Side-chain swaps in a nanobody against YtxJ

The target was the bacillithiol system redox-active protein YtxJ from Bacteroidota: MLHTEQPTSLNWHDLVSLDQLDELVARSHTRPVAIFKHSTRCGISAMAKFQLEHHWDLHPEEVDMYYLDLLTYRPVSNEIAERFGVWHQSPQLIVLRQGEVAYHTSHSAISVRNLRKALAA

The starting binder was this nanobody (VHH): QVQLVESGGGLVQAGGSLRLSCAASRSSSRILIMGWYRQAPGKQRELVADILKSGDTFYADSVKGRFTIARDNAKNTAYLQMNSLKPEDTAVYYCNAVIAGGRLKQLWGQGTQVTVSS

Structure prediction before any mutation:
């Protein structure tokens, strides 16, 4: 039989509505939820997304990854900043645990390595 | 007060199928997450699958491709279709719901036994 590896590719869920934020807060009590704010017009955002996808080695059960197109869904982006008290950045990665922000970072600090370290803390 | 009513467990031969259902006893649009956990003898309870009100689904690796979770928001009911059952799927399956209100509230069903014989 062929040797098969566990899937390690990043599976994005879409964050597109305010109602979903309540769902994600609730979800974060079961396992960590990460929200990736991305601008489709931003080279730094494109690089961050590429780095996450191409270096991805986390198991699906370690974190639920959500993609937010912050230009299309600006009200959701604004509510995240207001509700969680995290100053908006583009791109930005925010990790929720137990309904609270456990970690956030932006720009070139967005990486699988840093995310893995934050999930282990 | 919301209660979860489970059905659909039983004894089945390996390779067979079962469908679990879990209905919330009261119509409520505030049920954010519905899903199943399972616990085999001597093991810790583990997430099998859950589904968000938005429709996002999540599966344990051990069941991915064999189990399908679905949700009818109008009926506040979740369904777990379990295909290609294996003896290692034998466990008590517990429906779980997370409800928003003044505070998040987690509810559990009584559990239903699924036994897969070889």
């Amino acid at each position: 039989m062929l040797h098969t590896e566990q899937p390690t590719s990043l599976n994005w869920h879409d964050l597109v509505s305010l109602d979903q934020l309540d769902e994600l807060v609730a979800r974060s009590h079961t396992r960590p939820v990460a929200i990736f704010k991305h601008s489709t017009r931003c080279g730094i955002s494109a690089m961050a997304k590429f780095q996450l996808e191409h270096h991805w080695d986390l198991h699906p059960e370690e974190v639920d990854m959500y993609y937010l197109d912050l230009l299309t869904y600006r009200p959701v982006s604004n509510e995240i900043a207001e509700r969680f008290g995290v100053w908006h950045q583009s791109p930005q990665l925010i990790v929720l645990r137990q309904g609270e922000v456990a970690y956030h970072t932006s720009h070139s600090a967005i990486s699988v390595r840093n995310l893995r370290k934050a999930l282990a803390a | 007060q919301v209660q979860l009513v489970e059905s659909g467990g039983g004894l089945v031969q390996a390779g067979g199928s079962l469908r679990l259902s879990c209905a919330a006893s009261r119509s409520s649009s505030r049920i954010l997450i519905m899903g199943w956990y399972r616990q085999a003898p001597g093991k810790q309870r583990e997430l099998v699958a859950d589904i968000l009100k938005s429709g996002d689904t999540f599966y344990a690796d051990s069941v991915k491709g064999r189990f399908t979770i679905a949700r009818d928001n109008a009926k506040n009911t979740a369904y777990l279709q379990m295909n290609s059952l294996k003896p290692e799927d034998t466990a008590v399956y517990y429906c779980n719901a997370v409800i928003a209100g003044g505070r998040l509230k987690q509810l559990w069903g009584q559990g239903t036994q699924v036994t897969v014989s070889s």

The site centred on a target helix running from about D19 to T30, with nearby strand residues H13, D64 and Y66 and the region around E61. All three nanobody CDRs reached it, with CDR2 supplying much of the contact. Numbering is sequential along each chain and follows no antibody scheme. All structures and outcomes here were computed, so even plausible effects on binding are unmeasured predictions. Each candidate was made from the best design so far, called the template, and compared with it.

The first candidate carried F58Y in CDR2, where the phenylalanine lay against target H13, R27 and D64. It scored far below the template, and no reliable complex was predicted. The only addition was a hydroxyl, so the ring may have had little room for a polar tip.

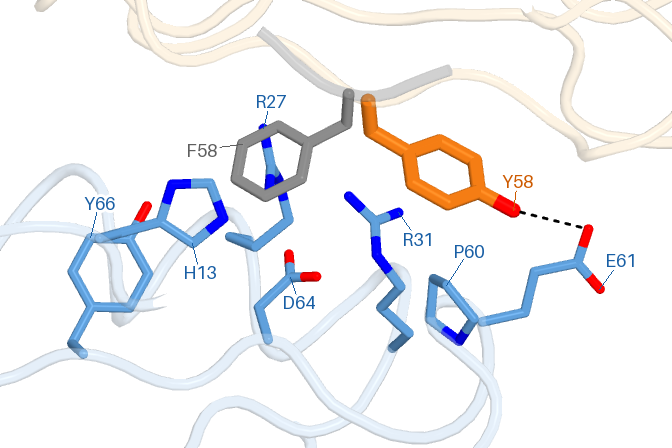
F58Y near target H13, R27 and D64, with the old side chain gray, the new one orange and target residues blue. Only one of the repeated predictions is pictured each time, with dashes for its possible hydrogen bonds; the text follows the consensus of the predictions, so the two can differ.

L52Y replaced a CDR2 leucine that rested on target E23. This candidate scored far below the template. Its placement was uncertain, but a bulky aromatic ring plausibly fitted poorly so close to the helix.

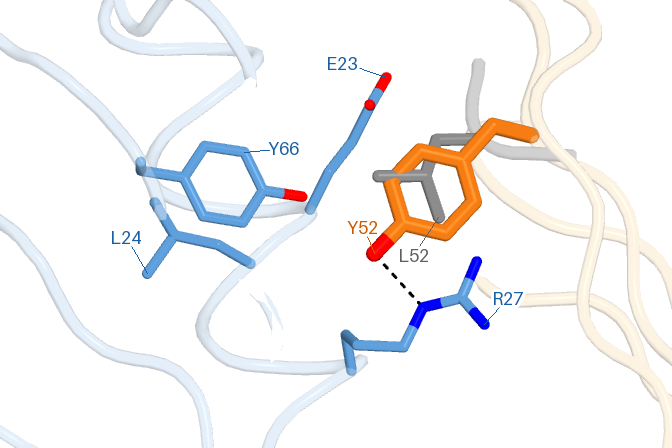
L52Y with target E23, L24, R27 and Y66.

F58Y+Q106R combined the swap beside target H13, R27 and D64 with one at a CDR3 glutamine that had no stable contact. The pair scored below the template. Binder Y58 now lay against target R31, P60 and E61, and binder R106 hydrogen-bonded to target T30. Binder D50 also gained a salt bridge to target R31, while binder L52 met target R27. The tyrosine's departure from the original patch probably hurt, though the milder loss than with F58Y alone suggested that the arginine helped.

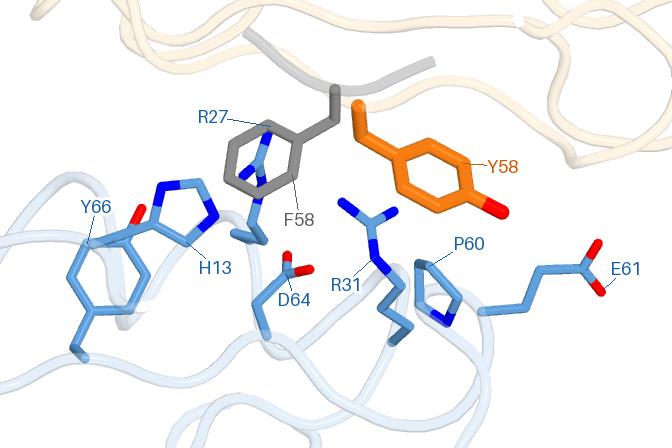
F58Y with target H13, R27, R31, P60, E61 and D64.

A100L changed a CDR3 alanine that made no lasting contact with the target. It scored above the template and was carried forward. The leucine reached target D22, probably adding buried surface where a methyl group had been too short. Even an acidic residue has carbon atoms for a nonpolar neighbour to cover.

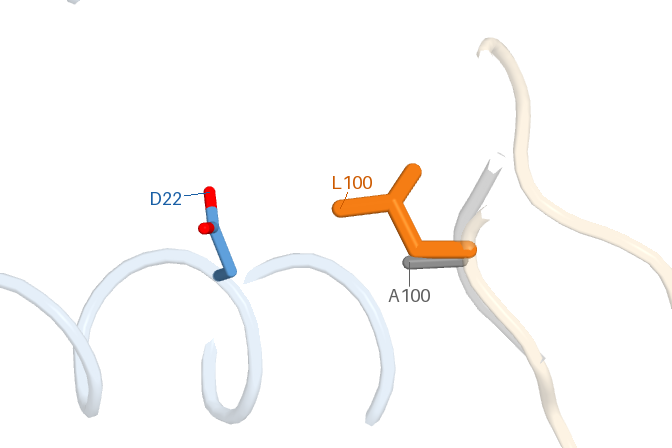
A100L beside target D22.

Next came K53E, at a CDR2 lysine that only grazed target E23. The candidate scored far below the template. The glutamate made a backbone hydrogen bond with target E23 but brought two negative charges together, a likely source of the penalty. Binder R30 gained contacts with target D19, while binder F58 lost its packing against target R27.

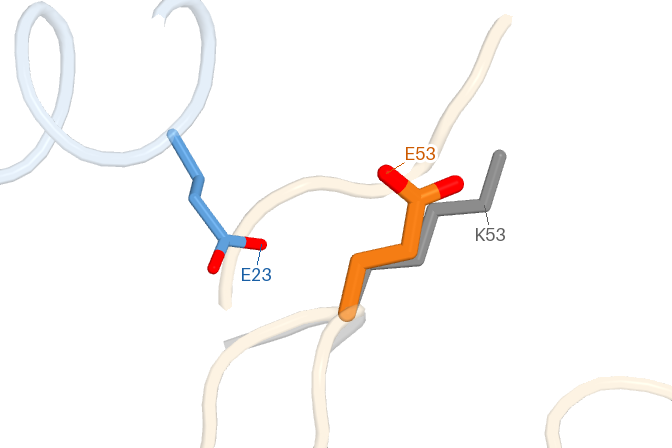
K53E beside target E23.

L32F+L52M altered two leucines, the first in CDR1 against target D22, E23 and A26, the second against target E23. Together they scored far below the template, with no dependable binding geometry. Changing the shapes that met the helix may have spoiled the fit, but neither swap could be singled out.

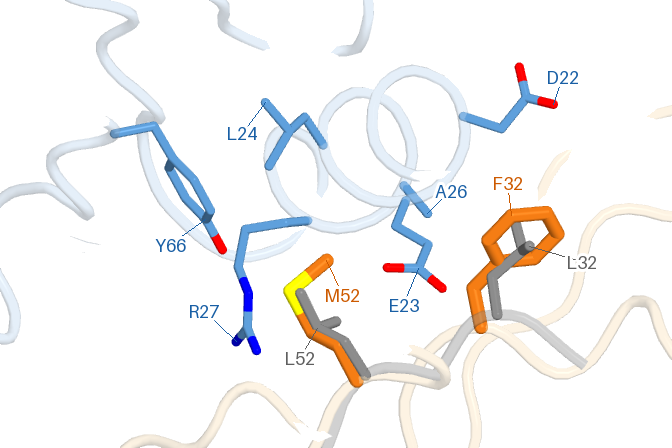
L32F+L52M with target D22, E23, A26 and R27.

In D50L+Y59E, the CDR2 aspartate had formed a salt bridge with target R27, and the tyrosine had just brushed target E61. This combination scored far below the template and could not be placed with confidence. Leucine cannot keep a salt bridge, and the new glutamate might have repelled target E61, so either swap could have contributed.

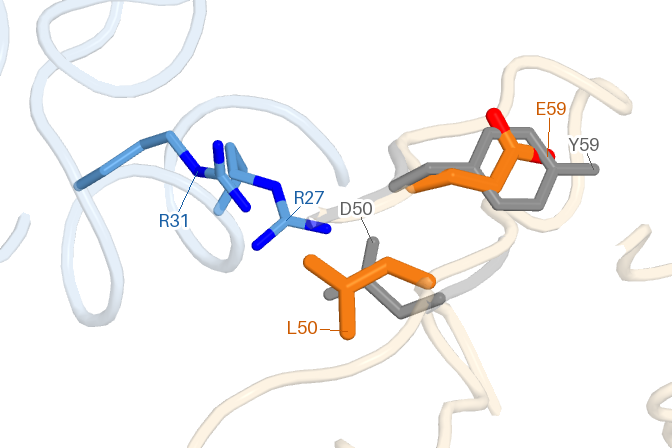
D50L+Y59E laid onto the template's pose, with target R27 and R31.

L52R+L100K put positive charges where leucines had touched target E23 and D22, respectively. It scored far below the template, and no convincing complex emerged. Although the charges were complementary on paper, these positions may have depended more on nonpolar fit than on pairing with the acids.

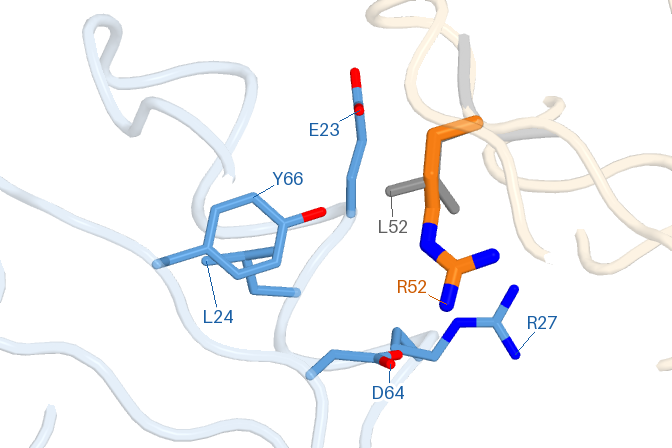
L52R laid onto the template's pose, with target E23, R27 and Y66.

D50R reversed the charge of the binder's salt-bridge partner for target R27. The result scored far below the template and had no trustworthy pose. An attraction had probably become a repulsion, with extra bulk besides. Both candidates lacking this aspartate fared badly, consistent with an important role for the bridge.

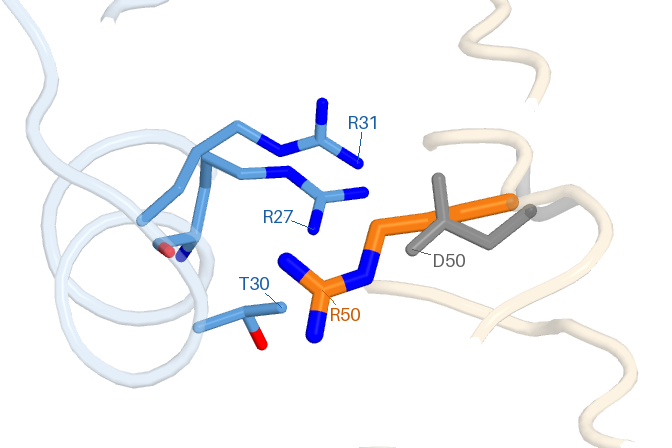
D50R laid onto the template's pose, with target R27, T30 and R31.

R30Y replaced a CDR1 arginine that leaned on target D22 and formed a salt bridge with it. It scored far below the template. The tyrosine found no persistent contact, and binder L32 lost its packing against target E23. The acidic end of the helix seemed to suit a long, positive side chain here.

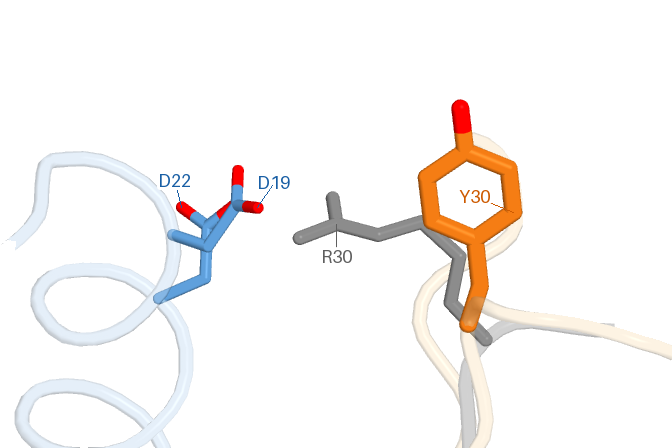
R30Y with target D19 and D22.

L104I moved the branch point of a CDR3 side chain that sat on target A26. This candidate scored below the template. The isoleucine kept that contact and added target H29, but binder F58 lost touch with target D64. A small shift across the interface might have been responsible, as the local contacts did not explain the loss.

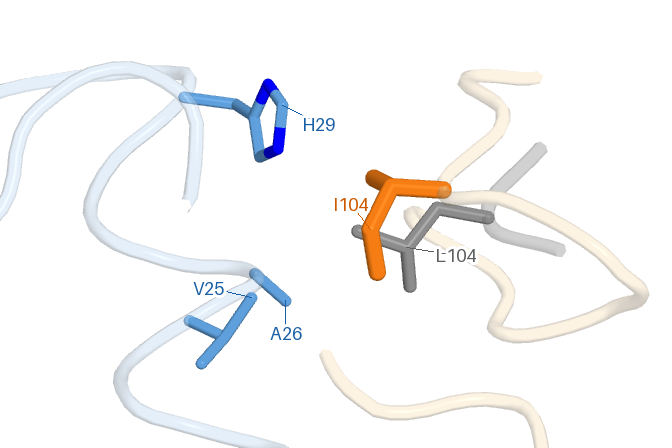
L104I with target V25, A26 and H29.

D56I+F58N changed a CDR2 aspartate hydrogen-bonded to target Y66, along with the ring lying on target H13, R27 and D64. The pair scored below the template. Binder I56 covered target H13 and Y66, binder N58 hydrogen-bonded to target R31, and binder K53 gained a salt bridge to target D19. These contacts apparently did not repay the loss of the ring and the original hydrogen bond.

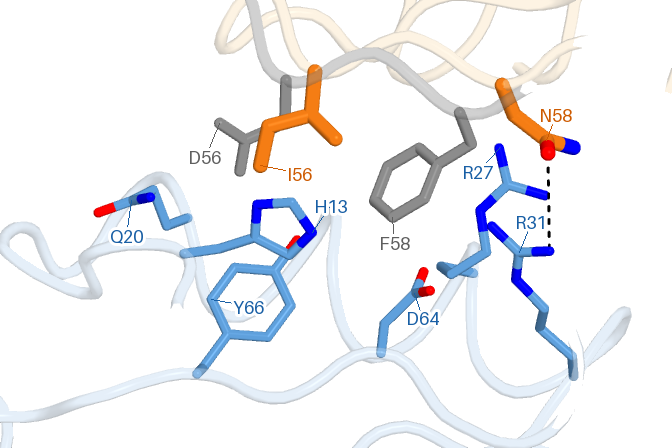
D56I+F58N with target H13, R27, R31, D64 and Y66.

S54M replaced a CDR2 serine that held target E23 through both backbone and side-chain hydrogen bonds. It scored far below the template, leaving the binding mode unresolved. Methionine is larger and has no hydroxyl, so it probably disrupted a compact polar contact.

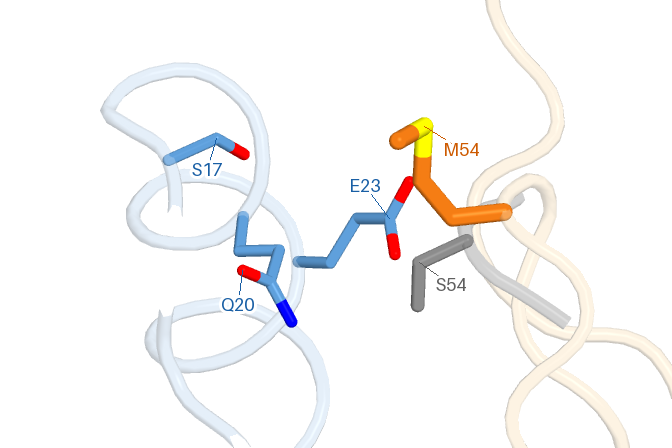
S54M with target S17, Q20 and E23.

Q106R was then tried alone, at the CDR3 glutamine with no regular target partner. It scored above the template and joined A100L in the new one. The arginine hydrogen-bonded to target T30, as it had alongside F58Y. Its longer reach likely let it engage the end of the helix while leaving the other contacts intact.

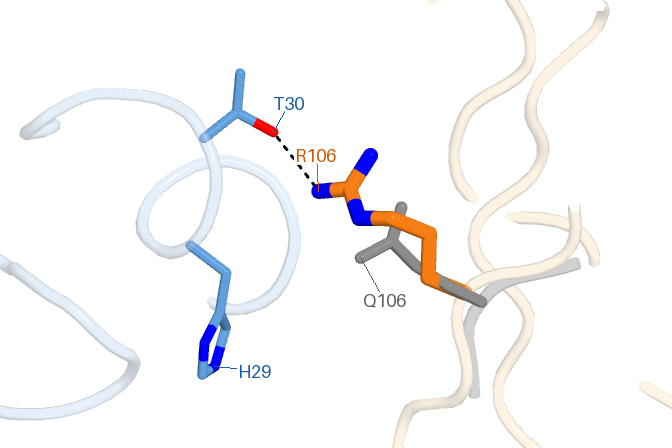
Q106R with target H29 and T30.

L52I+L104I exchanged two leucines for their isomer, the first resting on target E23 and the second on target V25 and A26. The candidate scored far below the template and gave no reliable pose. L104I alone had cost less on an earlier template, which hinted that binder position 52 was sensitive even to branching.

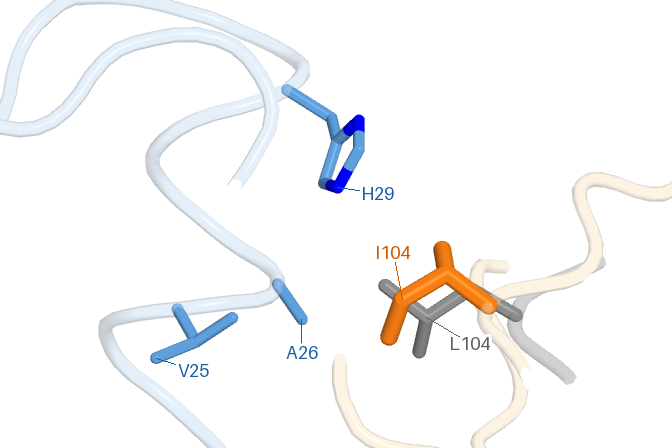
L104I with target V25, A26 and H29.

F58M+L100P replaced the ring against target H13, R27 and D64 and the leucine against target D22. These swaps scored far below the template. The methionine lay against target R27, T30 and R31, while the proline made no stable contact. Binder R30 gained a salt bridge to target D19, and binder L52 met target R27. Lost packing at either swapped position, or proline's constraint on CDR3, could have outweighed those gains.

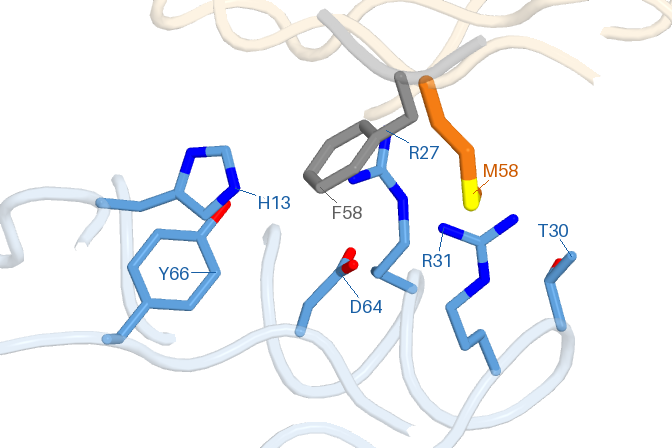
F58M with target H13, R27, T30, R31 and D64.

K53E came up again, now with Q106R present and the lysine still only skimming target E23. It scored below the template. The glutamate pressed against target E23, again suggesting charge repulsion. Binder R30 gained contacts with target D19, including a salt bridge, but stopped packing against target D22. Binder L32 and F58 lost their packing against target E23 and H13, respectively.

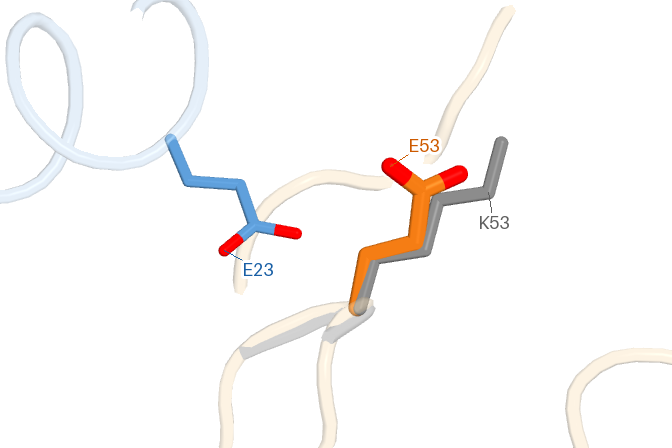
K53E next to target E23.

S54K changed the serine that made backbone and side-chain hydrogen bonds to target E23. This candidate scored far below the template. The lysine kept the backbone bond and lay against target Q20, but the side-chain bond was gone and no salt bridge replaced it. Together with S54M, this suggested that a small hydroxyl suited the spot better than a long chain, charged or not.

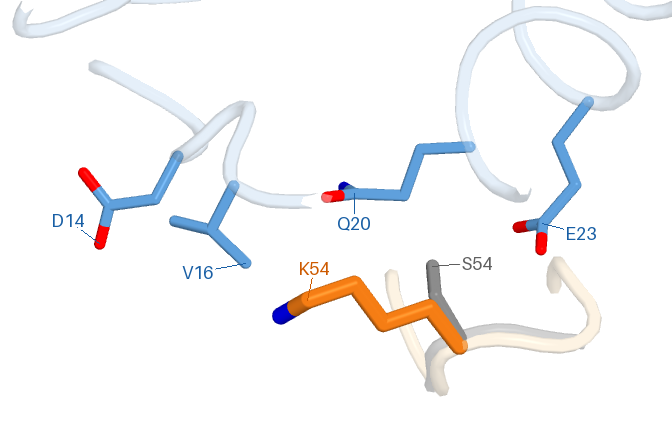
S54K with target D14, V16, Q20 and E23.

V98H+K105R changed two CDR3 residues, a valine in marginal contact with target A26 and a lysine with no consistent partner. The pair scored above the template and was kept. The histidine settled against target A26, while the arginine still had no steady contact. Fuller coverage of the small alanine was a plausible reason, but neither swap was tested alone.

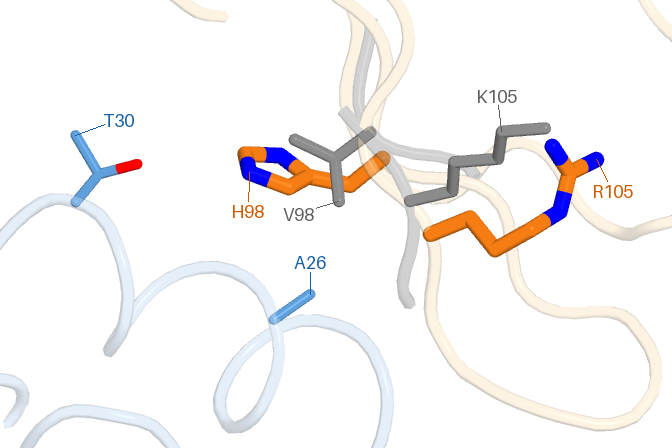
V98H+K105R with target A26 and T30.

The best design overall carried V98H+A100L+K105R+Q106R, scored far above the starting nanobody and had a confidently predicted interface. Its sequence was: QVQLVESGGGLVQAGGSLRLSCAASRSSSRILIMGWYRQAPGKQRELVADILKSGDTFYADSVKGRFTIARDNAKNTAYLQMNSLKPEDTAVYYCNAHILGGRLRRLWGQGTQVTVSS

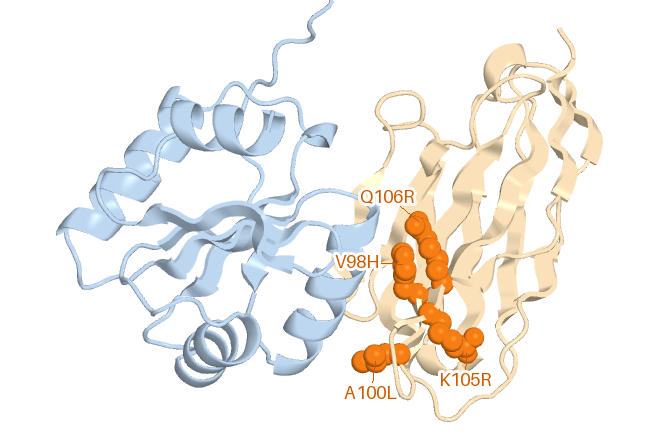
The final complex, with the target pale blue, the binder pale orange and side chains that differ from the start as orange spheres.

Across the run, the predictions favored leaving the CDR2 core intact. That meant an acid at binder position 50 for target R27, leucine at 52 and a small hydroxyl at 54 for target E23, and phenylalanine at 58 against target H13, R27, D64 and Y66. In CDR1 they favored arginine at 30, which ended up bridging target D19 and D22. Binder L32 and I33 lined the helix, binder D56 bonded to target Y66, and framework D61 bonded to target H59 and E61, though none of these was tested alone.

The predicted gains all came from CDR3. The favored arrangement had leucine at binder position 100 against target D22, with histidine at 98, introduced together with R105, and the original leucine at 104 around target A26. Arginine was also preferred at binder position 106, although its bond to target T30 was not among the final contacts. The predictions argued against an acid at binder position 53, long side chains at 54, loss of the charges at 30 and 50, and even conservative replacements at 52, 58 and 104.